Biochemist: The target is a Lactobacillaceae redox protein, a regulator of disulfide bond formation: MDEPKSGGGTNTGMNPVEMELCSLGTSLQETAARLAADQTFSYQKMTVNLEGDLDPAGFTGKDPNVRNGFQEIRLALDFETQATQAECEAFADRVEAACPMAQMLRHGVKVSVDKVEVV

The starting design is a 64-residue minibinder: EPGNFPPIPFKPKDGEYIRVRVWLDEEGDTLTIYIEAIRLTVEVDEDGKKTIRTTTTRTSIRLN

The predicted pose of the binder on its target:
Amino acid sequence: MDEPKSGGGTNTGMNPVEMELCSLGTSLQETAARLAADQTFSYQKMTVNLEGDLDPAGFTGKDPNVRNGFQEIRLALDFETQATQAECEAFADRVEAACPMAQMLRHGVKVSVDKVEVV
Amino acid sequence: EPGNFPPIPFKPKDGEYIRVRVWLDEEGDTLTIYIEAIRLTVEVDEDGKKTIRTTTTRTSIRLN
């Protein structure tokens, strides 16, 4: 099977796997802002860094033992803050634990096709 | 400026890999998203030496 066509409109700039990481990063930023609202932890700026690896052998079907999709996702959070390193690490753990998309990816979620219709 | 990205910890195996890096920098009411897509190909020359060829594409998006 050939790879799906991408970029048909030329203006999007993002393919689906890039959108997946952007969505995870946005969810992490929103979650951090929500947790920081109780002011138990404070920062001026948080930068979310994400990396993900893809093996085309899985996507193309060339190797059925290679999972289609990200093989691994890695996160790094950088803080501008007067808090200590330990406090930042504790906050980062809270953010990941409270982030819906991070938890969905970590534990998996059932996806089913409930309807297929020709229109 | 996106000059302080973490190093890429990559150990390529034979063949082809794609690595996607995304940075989200939220400051005030502005969210800036940086995207870097890195395609790596591991090639073996006539002497059996492995070399890595990389191609990088970068994009940024600013949301207010």

Where do they meet?

Structural biologist: Every structure and outcome here is computed, not measured in an assay. The binder's first strand pairs with the target strand running from Val48 to Leu54, while its side chains reach the target helix bearing Glu18, Leu21 and Cys22. Each variant is compared with its parent, the best design so far.

Biochemist: On that binder strand, Glu16 touches target Pro56, Leu24 fits against target Gly25, Thr26 and Val48, and Asp25 pairs with target Lys45. How does E16S/L24A/D25H rank against the parent?

Structural biologist: The parent is predicted to bind more strongly. The variant cannot be placed reliably. Lost packing and charge pairing may both contribute.

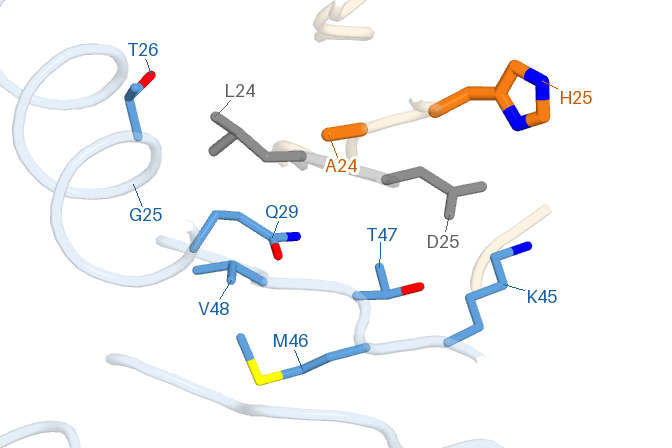
L24A and D25H overlaid near target Gly25, Lys45 and Val48, with old side chains gray, new ones orange and target residues blue. The close-ups each come from a single predicted structure, whose polar contacts are dashed; the description keeps to bonds found in a majority of the models.

Biochemist: Binder loop residue Ile8 grazes target Glu51, loop residue Asp14 lacks a steady partner, and first-strand Glu26 brushes target Gln29. Is I8R/D14H/E26L likely to hurt?

Structural biologist: No, it should help, and it becomes the parent. Binder Arg8 pairs with target Glu72, His14 meets target Ala57 and hydrogen-bonds to target Asp63, and Leu26 rests on target Gln29. Removing an acid near target aspartates may help, though no substitution is isolated.

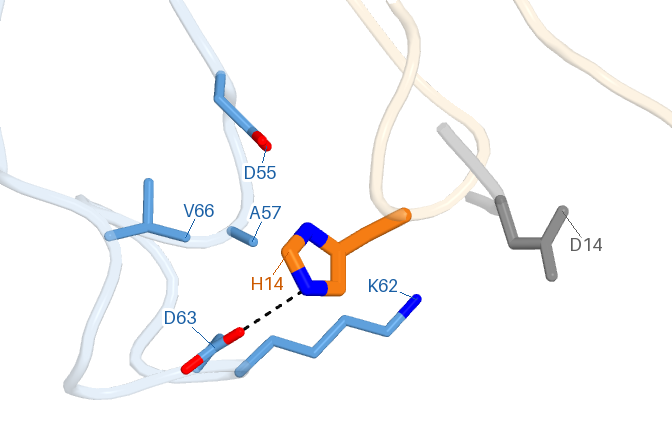
D14H overlaid near target Asp55, Ala57 and Asp63.

Biochemist: Binder Asp25 pairs with target Lys45 and hydrogen-bonds to target Thr47. Does D25V bind less or more avidly?

Structural biologist: About equally, by prediction, so the parent stays. Valine packs against both, perhaps offsetting the lost polar bonds.

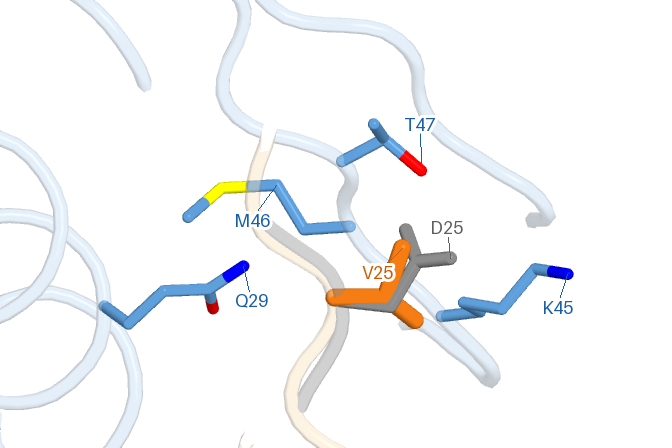
D25V beside target Lys45 and Thr47.

Biochemist: The binder's first-strand Arg21 forms a salt bridge with target Glu51. Should R21H keep, gain or lose binding?

Structural biologist: It is expected to keep it, without being adopted. Histidine hydrogen-bonds to that glutamate, apparently an adequate replacement.

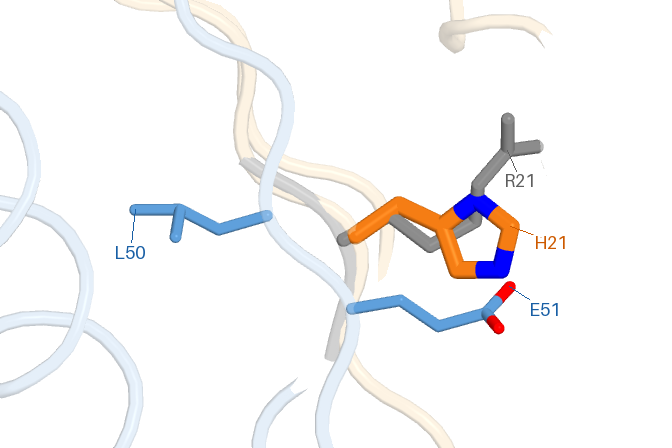
R21H beside target Glu51.

Biochemist: Next door, binder Val20 nestles against target Glu18, Leu21 and Phe70. Is V20I stronger or weaker?

Structural biologist: Neither, as modelled, so valine stays. Isoleucine trades target Phe70 for Val17, probably preserving comparable hydrophobic packing.

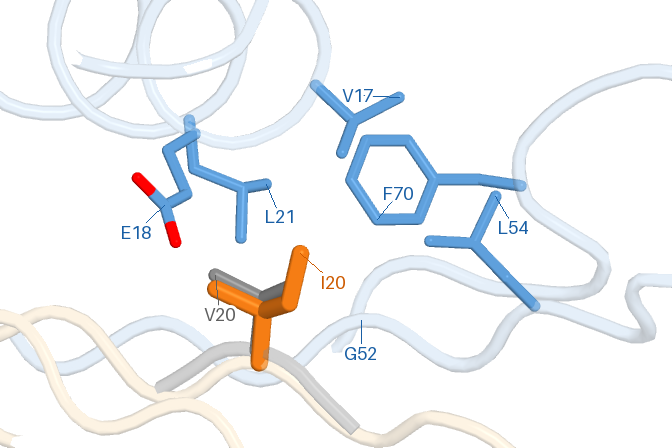
V20I among target Val17, Leu21 and Phe70.

Biochemist: Binder Val22, mid-strand, lies against target Leu21 and Cys22. Which binds more strongly, V22Y or the parent?

Structural biologist: The parent, by a wide predicted margin. No dependable binding arrangement emerges, suggesting that tyrosine is too bulky to fit against the helix.

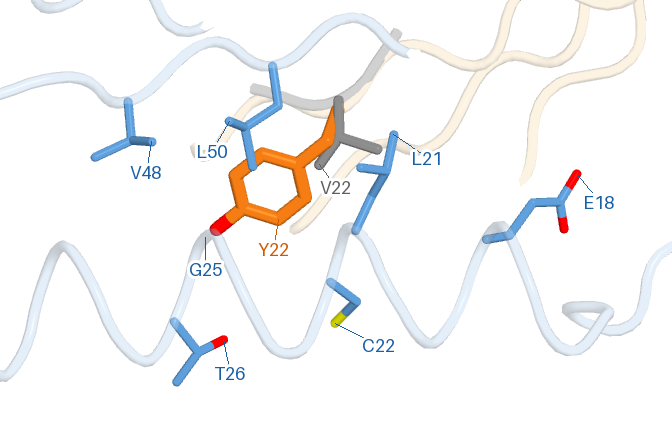
V22Y beside target Leu21 and Cys22.

Biochemist: Would V20T hurt, where the binder's valine meets target Leu21 and Phe70?

Structural biologist: Yes, it is predicted to. Threonine keeps the backbone bond to target Gly52 but loses target Phe70. Its hydroxyl probably suits this greasy spot poorly.

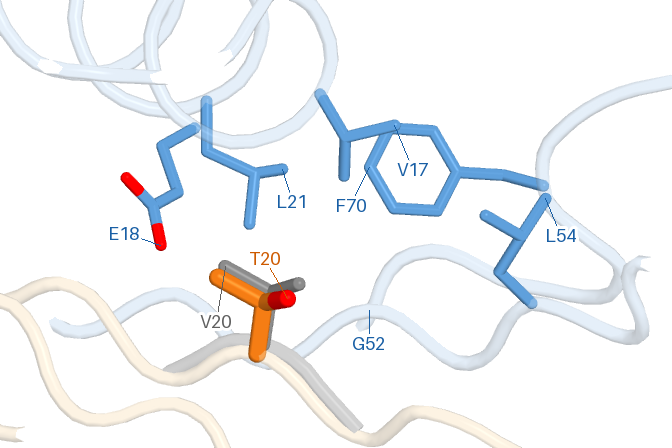
V20T among target Glu18, Leu21 and Phe70.

Biochemist: Binder loop residue Phe5 spreads over target Asn49 to Glu51 and Arg74 to Ala76. Binder Arg8 pairs with target Glu72, and third-strand Thr57 skims target Glu18. Is F5K/R8S/T57Y less or more avid?

Structural biologist: Less, by prediction. Binder Lys5 pairs with target Asp78, Ser8 hydrogen-bonds to target Glu51, and Tyr57 finds no lasting partner. Losing the aromatic cover plausibly outweighs these new bonds.

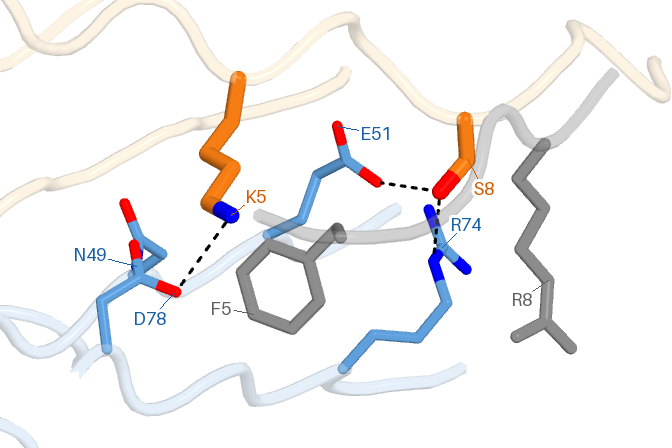
F5K and R8S overlaid near target Glu51, Arg74 and Asp78.

Biochemist: The binder's first-strand Tyr17 leans on target Asp53 and Leu54. Does Y17A keep, gain or lose binding?

Structural biologist: It is expected to gain, and is carried forward. Alanine only grazes target Leu54 and Pro56, and binder Arg8 loses its salt bridge, so the contacts don't explain the gain.

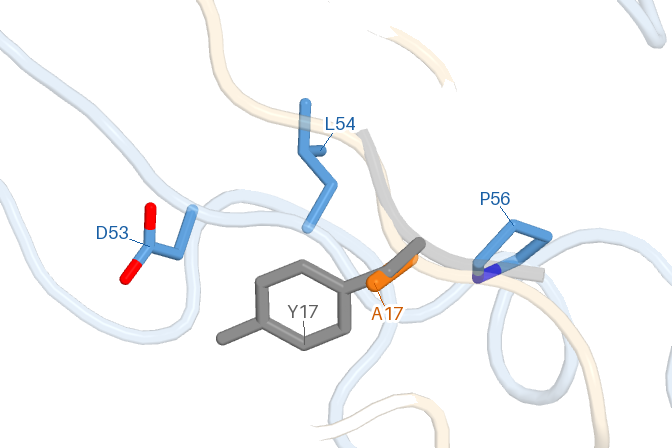
Y17A beside target Asp53, Leu54 and Pro56.

Biochemist: Binder His14 hydrogen-bonds to target Asp55 and Asp63, first-strand Glu27 pairs with target Lys45, and second-strand Ala37 brushes target Glu18. Is H14Y/E27D/A37S stronger or weaker?

Structural biologist: Far weaker in the prediction, and the binder sits differently. Its Tyr14 meets target Asp53, Asp55 and Gln71, Asp27 loses contact, and Ser37 hydrogen-bonds to target Glu18. Losing polar anchors at both ends of the strand may be responsible.

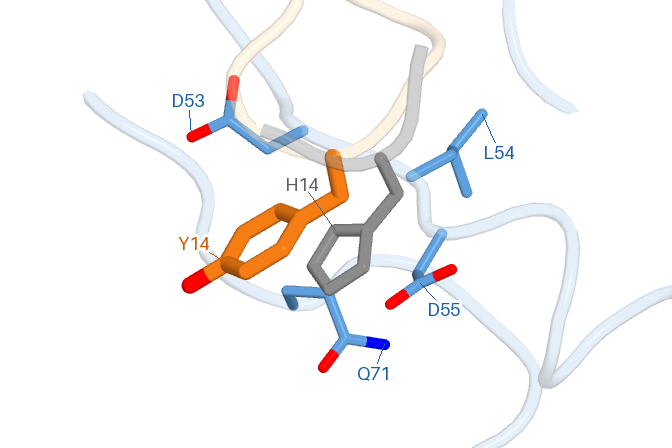
H14Y overlaid near target Asp53, Asp55 and Gln71.

Biochemist: The binder's third-strand Thr55 has no stable target contact. How does T55K rank against the parent?

Structural biologist: Their predicted binding looks equivalent, so threonine stays. Lysine finds no partner either.

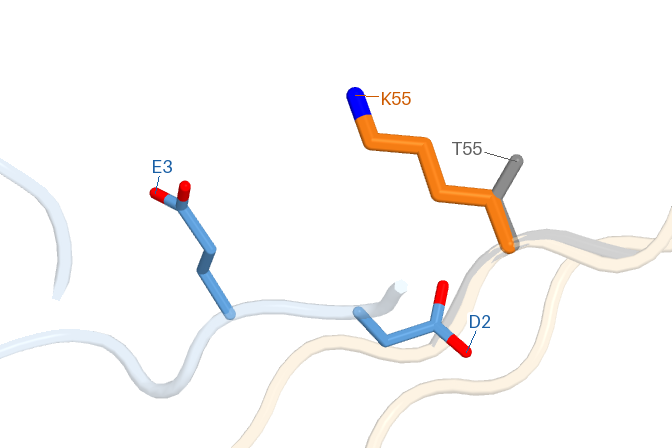
T55K near target Asp2 and Glu3.

Biochemist: Would T55R, at that same unengaged position, hurt?

Structural biologist: No, predicted binding stays about the same, and the parent stands. Arginine also makes no lasting contact, suggesting this position lies outside the interface.

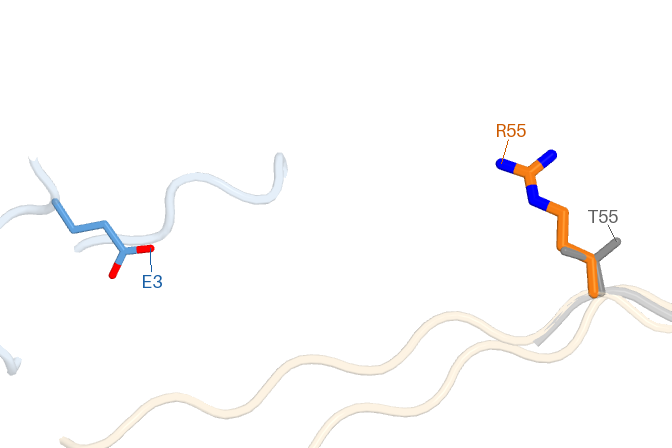
T55R near target Glu3.

Biochemist: Binder Ala37 only just reaches target Glu18. Does A37T bind less or more avidly?

Structural biologist: More avidly, as modelled, making it the parent. Threonine hydrogen-bonds to that glutamate, probably securing the second strand against the helix. Serine makes this bond too, but its companion substitutions may mask any benefit.

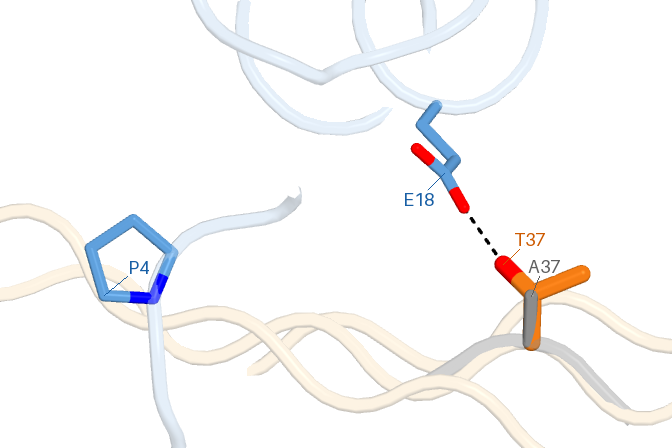
A37T beside target Pro4 and Glu18.

Biochemist: Binder loop residue Gly3 bonds through its backbone to target Asn49, Ala17 grazes target Leu54 and Pro56, and second-strand Thr41 is unengaged. Should G3Y/A17G/T41I keep, gain or lose binding?

Structural biologist: It is expected to lose. Binder Tyr3 adds packing against target Asn49 and Ala76, and the other two change little locally, but binder His14 leaves target Asp55 and Val66. Glycine might loosen the strand, though the effects are inseparable.

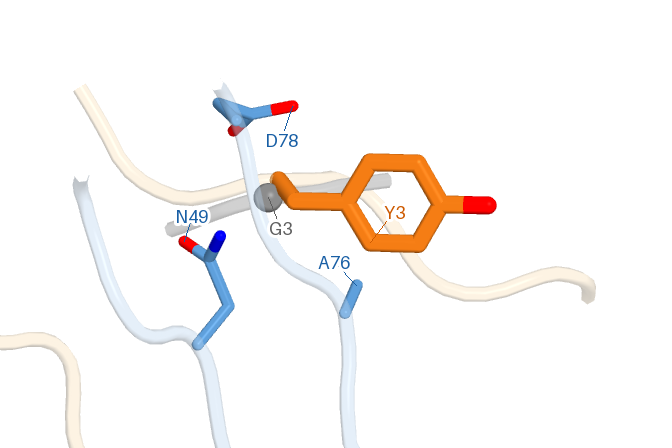
G3Y beside target Asn49 and Ala76.

Biochemist: Binder His14 touches target Asp55, Ala57 and Val66, Val22 meets target Leu21 and Cys22, and third-strand Arg58 has no steady partner. Is H14N/V22A/R58P stronger or weaker?

Structural biologist: Weaker, by prediction. Binder Asn14 keeps the bond to target Asp55 but misses target Val66, while binder Ala22 retains only its backbone bond. Reduced packing could be responsible, as could proline disturbing the sheet.

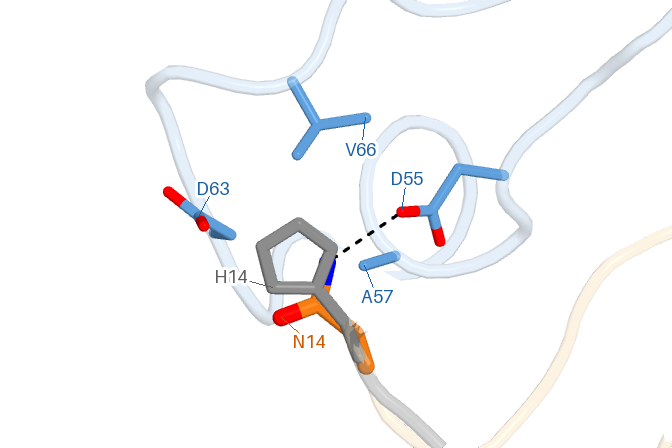
H14N near target Asp55, Ala57 and Val66.

Biochemist: Binder Phe5 covers the target sheet, Arg21 pairs with target Glu51, and second-strand Ile33 touches target Cys22. How does F5H/R21W/I33S rank?

Structural biologist: The parent is predicted to bind far more strongly. Binder His5 disengages, Trp21 touches target Glu51 without a salt bridge, and Ser33 scarcely reaches target Cys22. These losses probably add up.

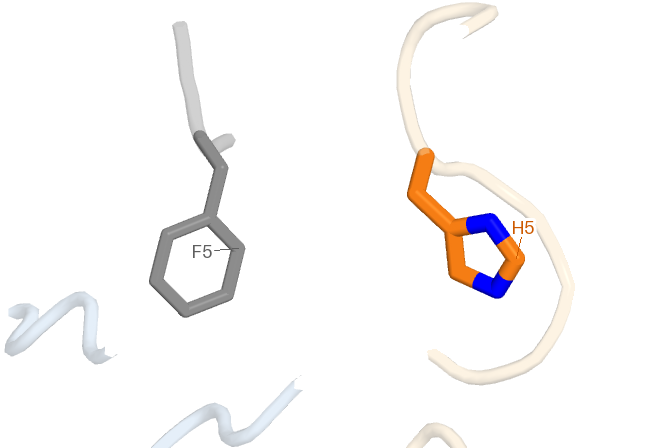
F5H overlaid, with no target residue close enough to draw.

Biochemist: With binder Phe5 on that sheet, Glu16 on target Pro56 and Glu27 paired with target Lys45, would F5V/E16D/E27F hurt?

Structural biologist: Yes, it is expected to. Binder Asp16 still touches the proline, but Val5 loses the sheet and Phe27 merely brushes target Gln44. The missing ring at position 5 and the broken salt bridge are both suspects.

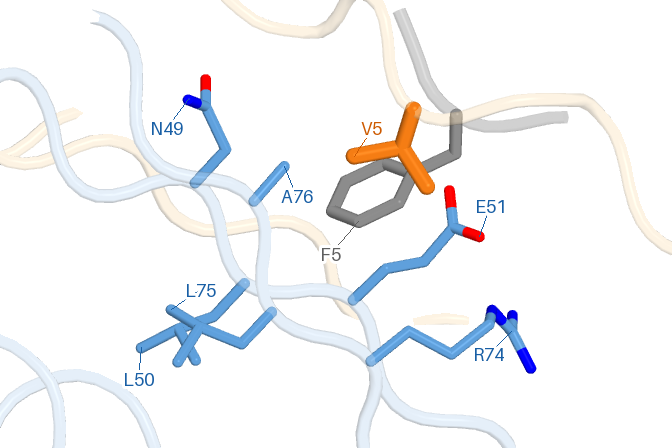
F5V near target Asn49, Glu51 and Arg74.

Biochemist: Binder Glu16 rests against target Pro56. Is E16I alone less or more avid?

Structural biologist: Far less, by prediction, with no trustworthy placement on the target. That contact alone doesn't explain so large an effect.

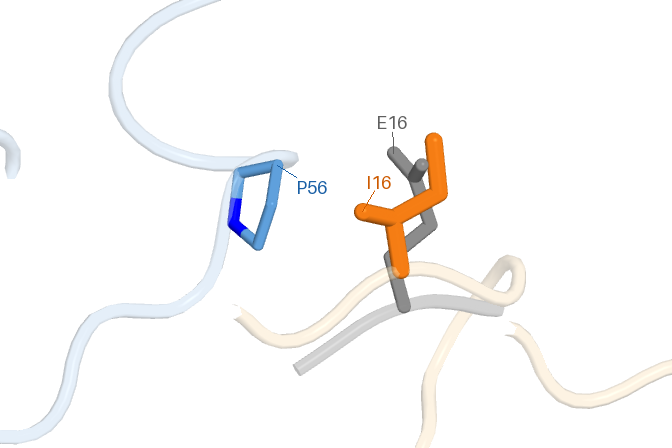
E16I overlaid near target Pro56.

Biochemist: Given binder Arg21's salt bridge to target Glu51, should R21N keep, gain or lose binding?

Structural biologist: It is predicted to lose. Asparagine touches the glutamate but forms neither arginine's salt bridge nor histidine's hydrogen bond, perhaps for lack of reach.

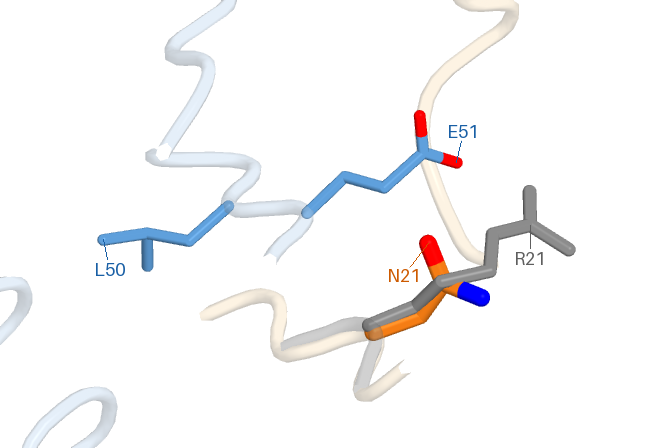
R21N beside target Leu50 and Glu51.

Biochemist: Which design is best overall?

Structural biologist: The one carrying I8R, D14H, Y17A, E26L and A37T, whose confidently modelled interface ranks far above the start: EPGNFPPRPFKPKHGEAIRVRVWLDLEGDTLTIYIETIRLTVEVDEDGKKTIRTTTTRTSIRLN

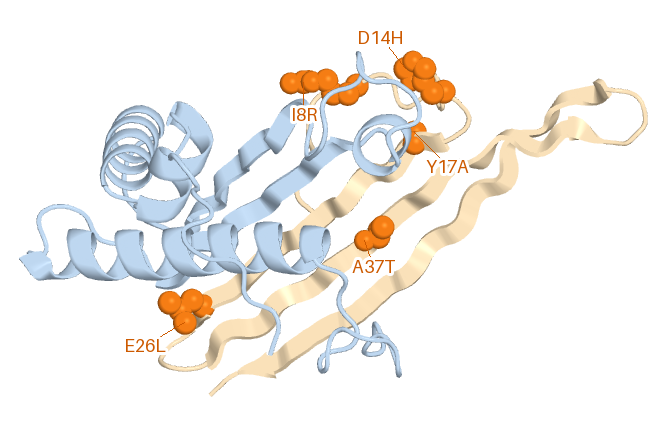
The final complex, with the target pale blue, the binder pale orange and side chains differing from the start as orange spheres.

Biochemist: So what does this target want from a binder?

Structural biologist: The predictions favor a strand paired with the target's through binder positions 18, 20, 22 and 24, with aliphatic side chains facing the helix: valine or isoleucine at 20, and valine at 22. They favor binder arginine or histidine at 21 for target Glu51, threonine at 37 for target Glu18, glutamate at 16, and alanine over tyrosine at 17. Combined substitutions suggest, less firmly, keeping binder Phe5 on the sheet, His14 near target Asp55, and Leu24 and Ile33 against the helix. They disfavor a hydroxyl at binder position 20, a bulky ring at 22, asparagine at 21 and isoleucine at 16.